The target is a DUF2147 domain-containing protein from Alphaproteobacteria, and the sequence used may represent one domain of it. The binder was a nanobody of 112 residues.

Target sequence: MILRAFRSACAALCLALGAISAAQAAEPTGTWLTQNGDAHIRIAKCGTGMCGTIVWLRDPVDPTTGEAPIDMRNPDPSKRGRKVMGLRIFAMTPDNNGAYSGPIYSTDDGNTYPAKITLRPDEYLEIQGCSGSVCGKELWRKVE

Starting nanobody: EVQLVESGGGLVQAGGSLRLSCVASGISLLFSRLAWYRQPPGNERDWVATISSFLIKYADSVKGRFTVSRDNAKNTLYLQMNSLEPEDTATYYCWDNGNKIWGQGTLVTVSS

Structure prediction before any mutation:
């Protein structure tokens, strides 16, 4: 019957078009181990961007204080008591090159640096951060 | 050309102070776990201090006297050494764990 063939052809065409649209690049969501092994960072959608939060620490107890690590190098003294566990360290937005860009907070010195995250084909997450003209790269791997 | 270069070593009397620097070139220290080690004459290389993203740790023998810090804008690791003792005499090395690179060392001699 002509109507059944037309509906079947239309459904197949719509599914083919839908499949093409669904073949977009993978997103950097999930839980990632930092290259130095110090933390897991959970990356999740936040608006049109990606937010990273510390969800695990290799050293969950500061041996000097006997307590959970705190944001002790923050330049604002009122923020130094906040726990490192649960701290949001970035909120990045898509760039024109298939990556996400924005500032990353460094607990090392309490400063924020421009950074870019790129999901690699080998399933590592590349993190590039810059301090002035000097840039460094890390590879984060997915937590299994 | 990737290297770490320590400086600031020298001869100092007991009770004195020195500030060591470790400058990186060809690589960035941002995000790296960094450390100071020292090698006393005729002895093995000993851990002194570590600075990571979340913690600073010191060997018991230097706690309260030494302070590690970093300046990411200058790509530099520092070691402030106060109340120096003759037992602190050593060649001091910086270590970049992220890039797996040692510095060349700077000699500190503490006279009694």
């Amino acid at each position: 019957m002509i109507l059944r063939a037309f509906r079947s052809a239309c459904a197949a065409l719509c599914l083919a078009l839908g499949a093409i649209s669904a073949a977009q690049a993978a997103e950097p969501t999930g839980t990632w181990l930092t290259q130095n092994g110090d933390a897991h960072i959970r990356i999740a959608k936040c608006g049109t961007g990606m937010c990273g939060t510390i969800v695990w620490l290799r050293d969950p107890v500061d041996p000097t204080t006997g307590e959970a690590p705190i944001d002790m190098r923050n330049p604002d003294p009122s923020k130094r008591g906040r726990k490192v566990m649960g701290l949001r360290i970035f909120a990045m937005t898509p760039d024109n090159n298939g990556a996400y860009s924005g500032p990353i907070y460094s607990t090392d010195d309490g400063n924020t640096y421009p950074a870019k995250i790129t999901l690699r084909p080998d399933e590592y997450l590349e993190i590039q951060g810059c301090s002035g003209s000097v840039c460094g790269k890390e590879l984060w791997r997915k937590v299994e | 050309e990737v290297q770490l270069v320590e400086s600031g070593g020298g001869l100092v009397q007991a009770g004195g102070s020195l500030r060591l620097s470790c400058v990186a070139s060809g690589i960035s220290l941002l995000f790296s776990r960094l450390a100071w080690y020292r090698q006393p004459p005729g002895n093995e290389r000993d851990w002194v201090a570590t600075i990571s993203s979340f913690l600073i740790k010191y060997a018991d023998s230097v706690k309260g006297r030494f302070t590690v810090s970093r300046d990411n804008a200058k790509n530099t690791l520092y070691l402030q050494m106060n109340s120096l003792e003759p037992e602190d005499t050593a060649t001091y090395y910086c270590w970049d764990n992220g890039n797996k690179i040692w510095g060349q060392g700077t000699l500190v001699t503490v006279s009694s």

The site included strand residues such as the target's Ile54, Leu57, Ile104, Tyr113 and Ile127, and loops bearing Asn36, Asp38, Arg58, Asp59, Arg73 and Asp108. Numbering runs sequentially along each chain rather than following an antibody scheme. All structures and outcomes here reflect a computational prediction of the interface, and none was measured at the bench. Each trial was compared with the working design, the best one up to that point.

## Trial 1: CDR2 serines

S52Y/S53A lowered predicted affinity sharply. The binder's Ser52 had made a backbone hydrogen bond with target Arg73, and Ser53 had hydrogen-bonded to target Thr107 and Asp108. The variant could not be placed reliably, so the effects of added bulk and a lost hydroxyl remained unresolved.

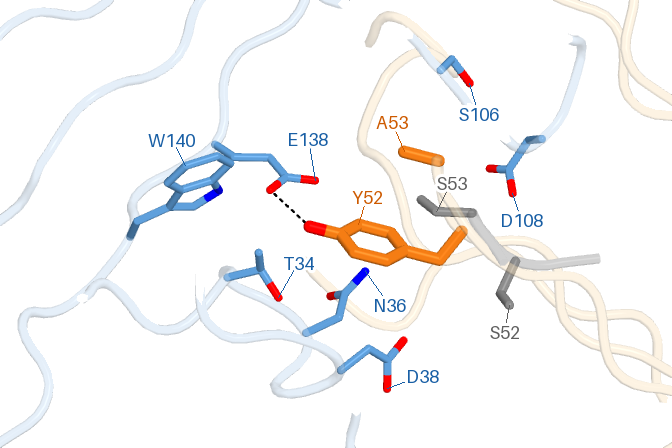
S52Y/S53A near target Asp38 and Asp108, with old side chains gray, new ones orange and target residues blue. In every panel, a dashed line is a polar contact in that particular model; the text counts only contacts that most of the models share.

## Trial 2: Lysine at 55

With L55K, predicted affinity was far lower. The binder's Leu55 had rested against target Asp59, Asp62 and Pro69. Lysine might seem suited to those acids, but no dependable binding arrangement emerged, leaving the loss unexplained.

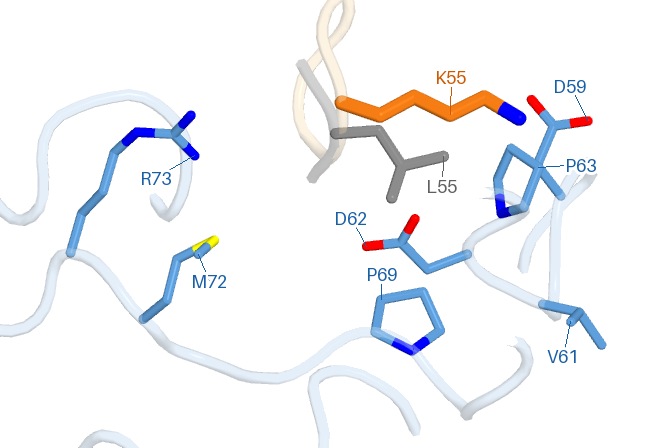
L55K beside target Asp59, Asp62 and Pro69.

## Trial 3: Adjacent CDR2 positions

L55Y/I56R increased predicted affinity and became the working design. Tyr55 kept contact with target Asp59 and reached Pro63. Where Ile56 had lain against target Met72 and Arg73, Arg56 formed a salt bridge with Asp108 and hydrogen bonds involving the backbone at Asp108 and Thr64. These may have outweighed its proximity to the like-charged Arg73, though neither replacement was tested alone.

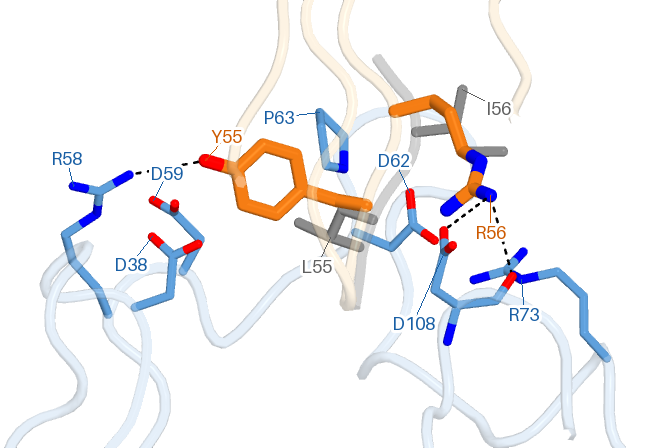
L55Y/I56R with target Asp59, Pro63, Arg73 and Asp108.

## Trial 4: Positions 28 and 54

Predicted affinity fell steeply with S28Y/F54E, and no reliable pose was found. The binder's Ser28 had only grazed the target, whereas Phe54 had nestled among target Ala39, Ile54, Leu57 and Val84, beside Asp38. A carboxylate would plausibly be costly there, although Tyr28 may also have contributed.

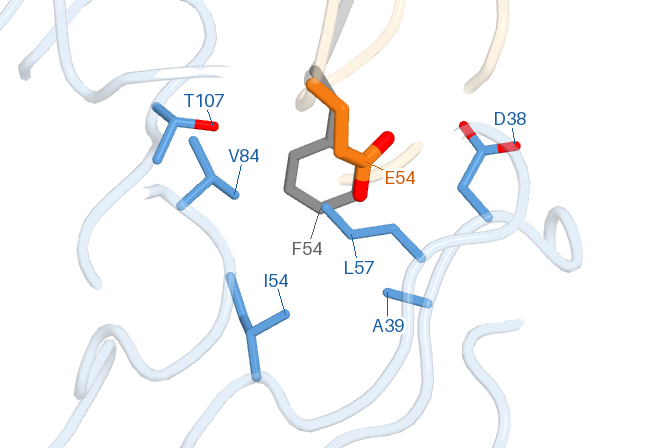
F54E among target Asp38, Ala39, Ile54 and Leu57.

## Trial 5: Acids in CDR1 and CDR3

R33E/G98D gave higher predicted affinity, and both replacements were carried forward. The binder's Arg33 had formed a salt bridge with target Asp38 but sat near Arg58; Glu33 only brushed Asn36. Gly98 had made little contact, while Asp98 hydrogen-bonded to target Asn36 despite nearby Glu138. Relieved repulsion, the new bond or the added contacts of binder Phe31 with target Ile127, Gly129 and Glu138 could each have helped.

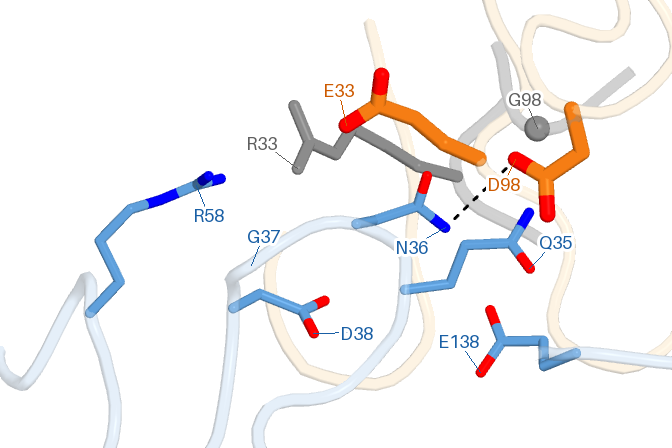
R33E/G98D near target Asn36, Asp38, Arg58 and Glu138.

## Trial 6: Leucine and lysine

F31L/R56K left predicted affinity essentially unchanged and was not adopted. Leu31 retained target Ile127 and Glu138 but lost Ile104 and Gly129. Lys56 gave up arginine's hydrogen bond to the target's Asp108 backbone and moved from Arg73 to Pro63. New contacts from binder Phe54 and Asn72 may have compensated.

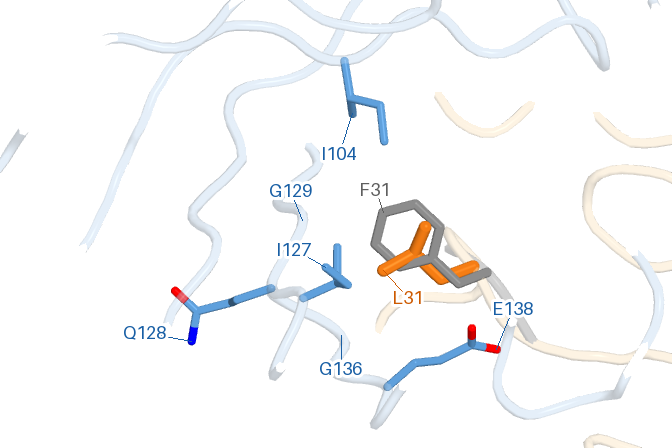
F31L facing target Ile104, Ile127, Gly129 and Glu138.

## Trial 7: Serine at 55

Predicted affinity increased with Y55S, which joined the working design. Tyr55 had leaned on target Asp38, Arg58 and Asp59, hydrogen-bonding to Arg58. Ser55 bonded to both Arg58 and Asp59, and binder residues 53 and 54 gained backbone hydrogen bonds with target Asp38. The small hydroxyl side chain probably let CDR2 settle against this charged surface.

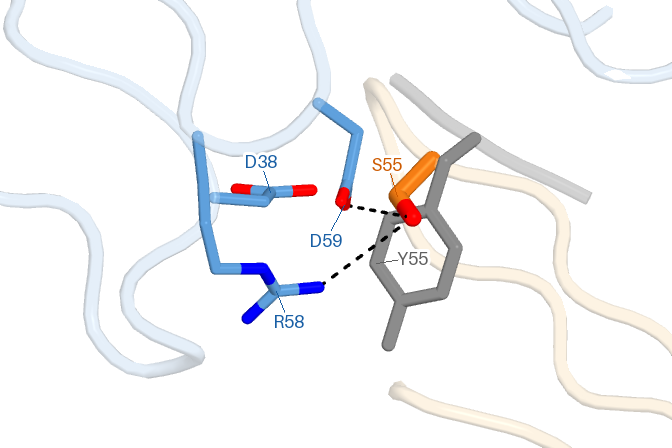
Y55S beside target Asp38, Arg58 and Asp59.

## Trial 8: Positions 32 and 53

For S32A/S53D, predicted affinity was lower. Binder position 32 remained in marginal contact with target Asn36. Asp53 preserved serine's backbone hydrogen bond to target Asp38 but put negative charge near Asp38, Asp108 and Glu138. Repulsion was the likeliest cause, though it was not isolated.

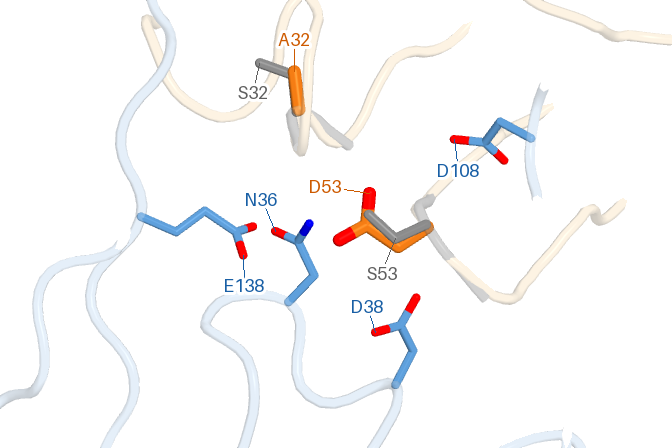
S32A/S53D with target Asn36, Asp38, Asp108 and Glu138.

## Trial 9: Isoleucine and asparagine

S28I/S55N produced a large decrease in predicted affinity. Binder position 28 shifted from target Val134 and Cys135 to Gly129, Cys130 and Ser131. Asn55 lost serine's hydrogen bonds to target Arg58 and Asp59, and binder Phe54 lost its backbone bond to Asp38. Either larger side chain could have displaced the loops.

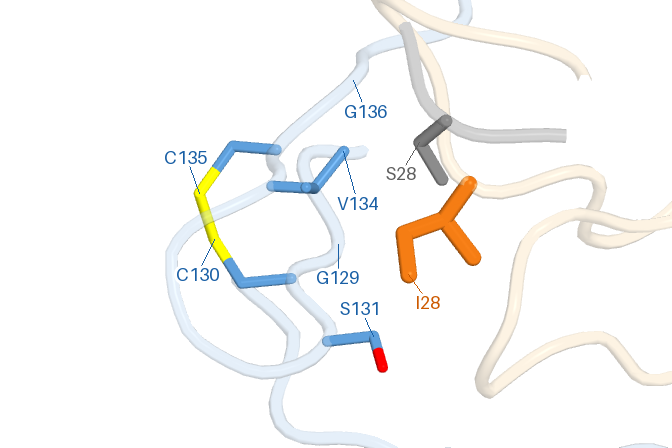
S28I near target Gly129, Ser131, Val134 and Cys135.

## Trial 10: Smaller CDR1 side chains

Predicted affinity decreased with L30V/F31L. Val30 touched target Tyr113 and Gly129, as leucine had. Leu31, however, lost phenylalanine's contacts with target Ile104, Gly129 and Gly136, and its backbone bond to Asn36. Reduced coverage of the strands may have mattered, but Leu31 had been tolerated alongside Lys56 in trial 6, so its cost may depend on context.

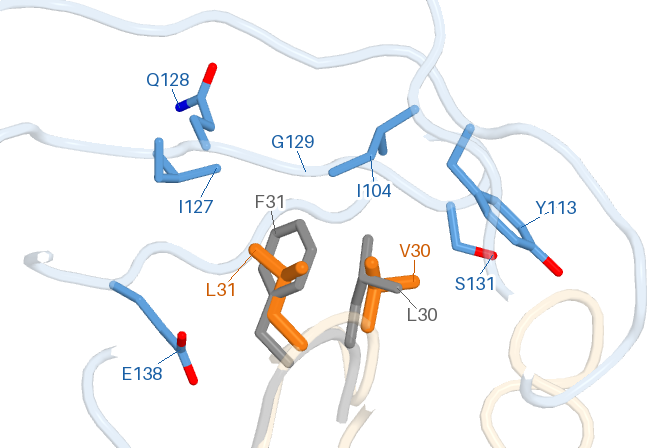
L30V/F31L against target Ile104, Tyr113, Ile127 and Gly129.

## Trial 11: Both phenylalanines

With F31I/F54M, predicted affinity dropped greatly and the complex had no trustworthy pose. The binder's Phe31 had covered target Ile104 and Ile127, and Phe54 had fitted against Ile41, Ile54 and Leu57. Both replacements were hydrophobic, suggesting that ring shape or size mattered at one or both positions.

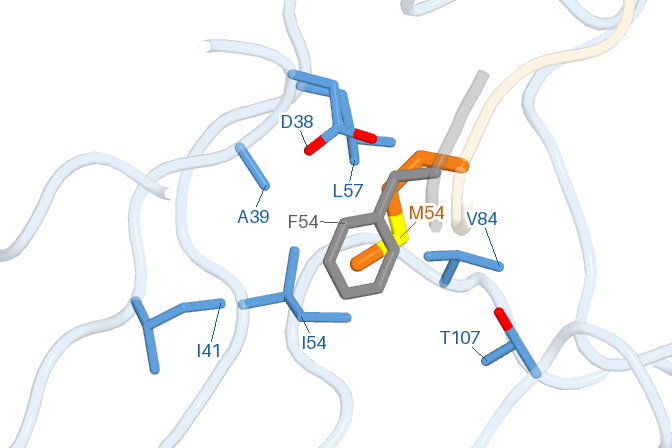
F54M among target Ala39, Ile41, Ile54 and Leu57.

## Trial 12: Aspartate at 32

S32D made no appreciable difference to predicted affinity, and the working design was retained. Like serine, Asp32 only skimmed target Asn36, consistent with a peripheral position. Binder Arg56 and Asn72 lost hydrogen bonds to target Asp108 without an evident penalty, while Asn72 gained one to Ser106.

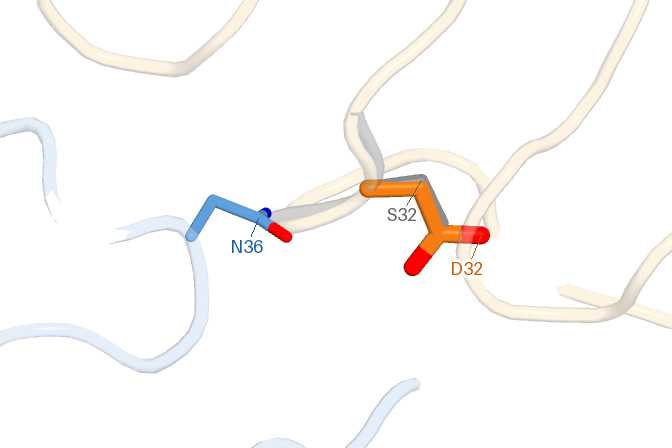
S32D next to target Asn36.

## Trial 13: Conservative CDR1 replacements

F31Y/E33D yielded lower predicted affinity. Tyr31 reached target Lys137 but lost Ile104 and the backbone bond to Asn36, and the shorter Asp33 largely withdrew from Asn36. Binder Ser55 also lost its bond to target Arg58. The added hydroxyl may have shifted the ring off its hydrophobic support, though the shorter acid could share responsibility.

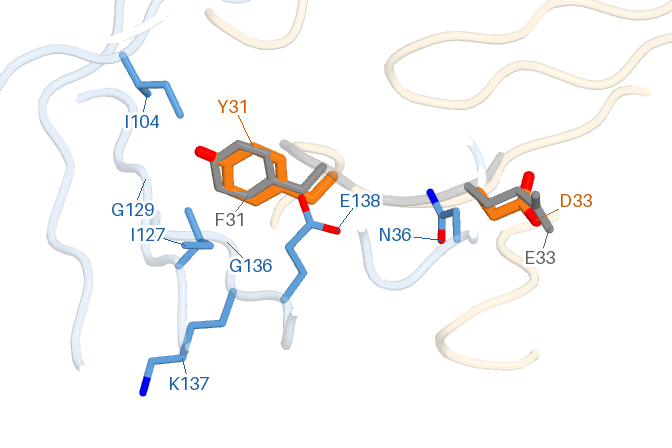
F31Y/E33D with target Asn36, Ile104, Ile127 and Lys137.

## Trial 14: Charge reversal at 56

Predicted affinity was much lower with R56D. Asp56 formed a salt bridge with target Arg73, replacing a like-charge pairing, but lost arginine's hydrogen bond to the Asp108 backbone. Binder Phe31, Phe54 and Tyr58 also lost contacts. Because that bond had proved dispensable in trials 6 and 12, a wider shift or an acid near target Asp108 seemed the better explanation.

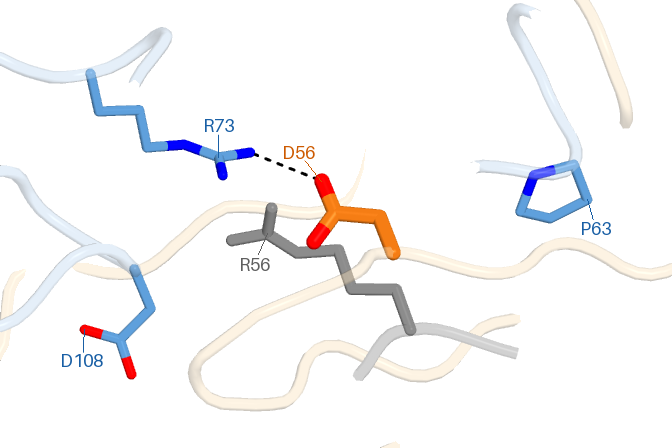
R56D with target Pro63, Arg73 and Asp108.

## Trial 15: Positions 52 and 54

S52Q/F54L brought a large fall in predicted affinity. Gln52 touched target Asn36 in place of serine's hydrogen bond to Asp38. Leu54 kept target Leu57 and reached Val84 and Thr107, but left Ala39, Ile41 and Ile54. Binder residues 53 and 54 also lost their backbone bonds to target Asp38, suggesting that CDR2 had been unseated by one or both replacements.

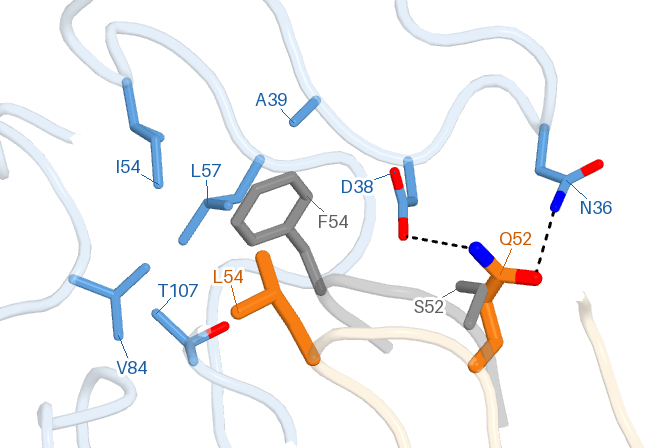
S52Q/F54L near target Asn36, Asp38, Ile54 and Leu57.

## Trial 16: Glycine and aspartate

S55G/K57D decreased predicted affinity. Gly55 lacked the hydroxyl for serine's hydrogen bonds to target Arg58 and Asp59. Lys57 had formed a salt bridge with target Asp59, despite nearby Arg58, whereas Asp57 made no persistent contact. Either loss could have weakened the modelled hold on this loop.

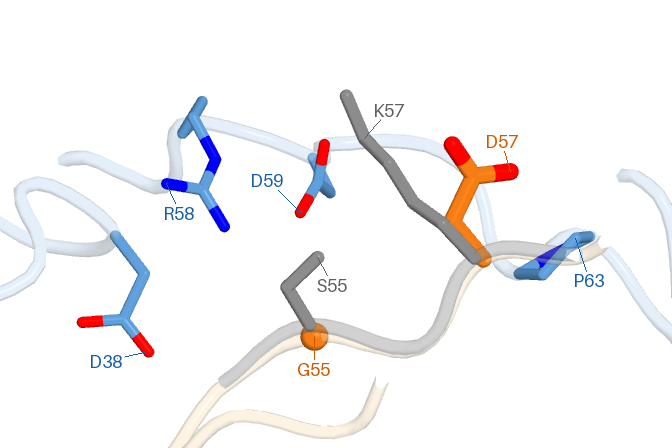
S55G/K57D beside target Asp38, Arg58 and Asp59.

## What the predictions favor

The best design came from trial 7 and carried R33E/L55S/I56R/G98D relative to the start. Its predicted affinity was far higher than the starting nanobody's, and its interface was modelled with confidence.

Final nanobody: EVQLVESGGGLVQAGGSLRLSCVASGISLLFSELAWYRQPPGNERDWVATISSFSRKYADSVKGRFTVSRDNAKNTLYLQMNSLEPEDTATYYCWDNDNKIWGQGTLVTVSS

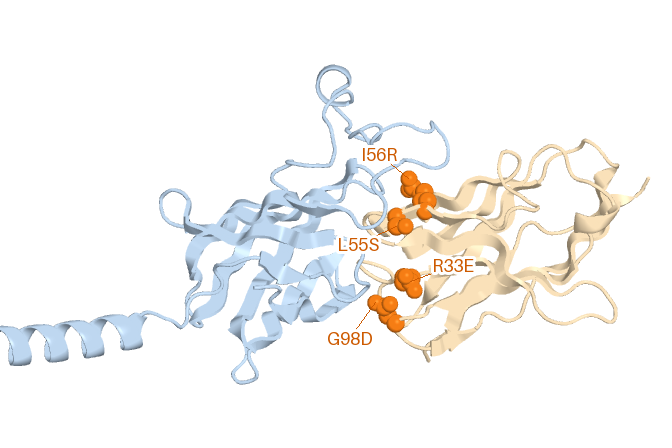
The final complex, with the target pale blue, the binder pale orange and side chains that differ from the start as orange spheres.

The predictions favor phenylalanine at binder positions 31 and 54, the first over target Ile104 and Ile127, the second against Ala39, Ile41, Ile54 and Leu57. Those rings were only ever replaced alongside other residues, so their individual importance is inferred. Binder Leu30 and framework residues Arg70, Asn72 and Ala73 extend the interface across target Asp108, Asp109 and Tyr113.

Around target Asp38, Arg58 and Asp59, the predictions favor serines at binder positions 52, 53 and 55, with the clearest evidence at 55. They also favor basic side chains at 56 and 57, near target Asp108 and Asp59 respectively, and Glu33 together with Asp98, while position 32 appears tolerant. They argue against lysine at 55 and aspartate at 56, even where a salt bridge looks available. Less certainly, they disfavor acids at 53, 54 and 57, larger side chains at 28 and 52, and loss of the ring at 54.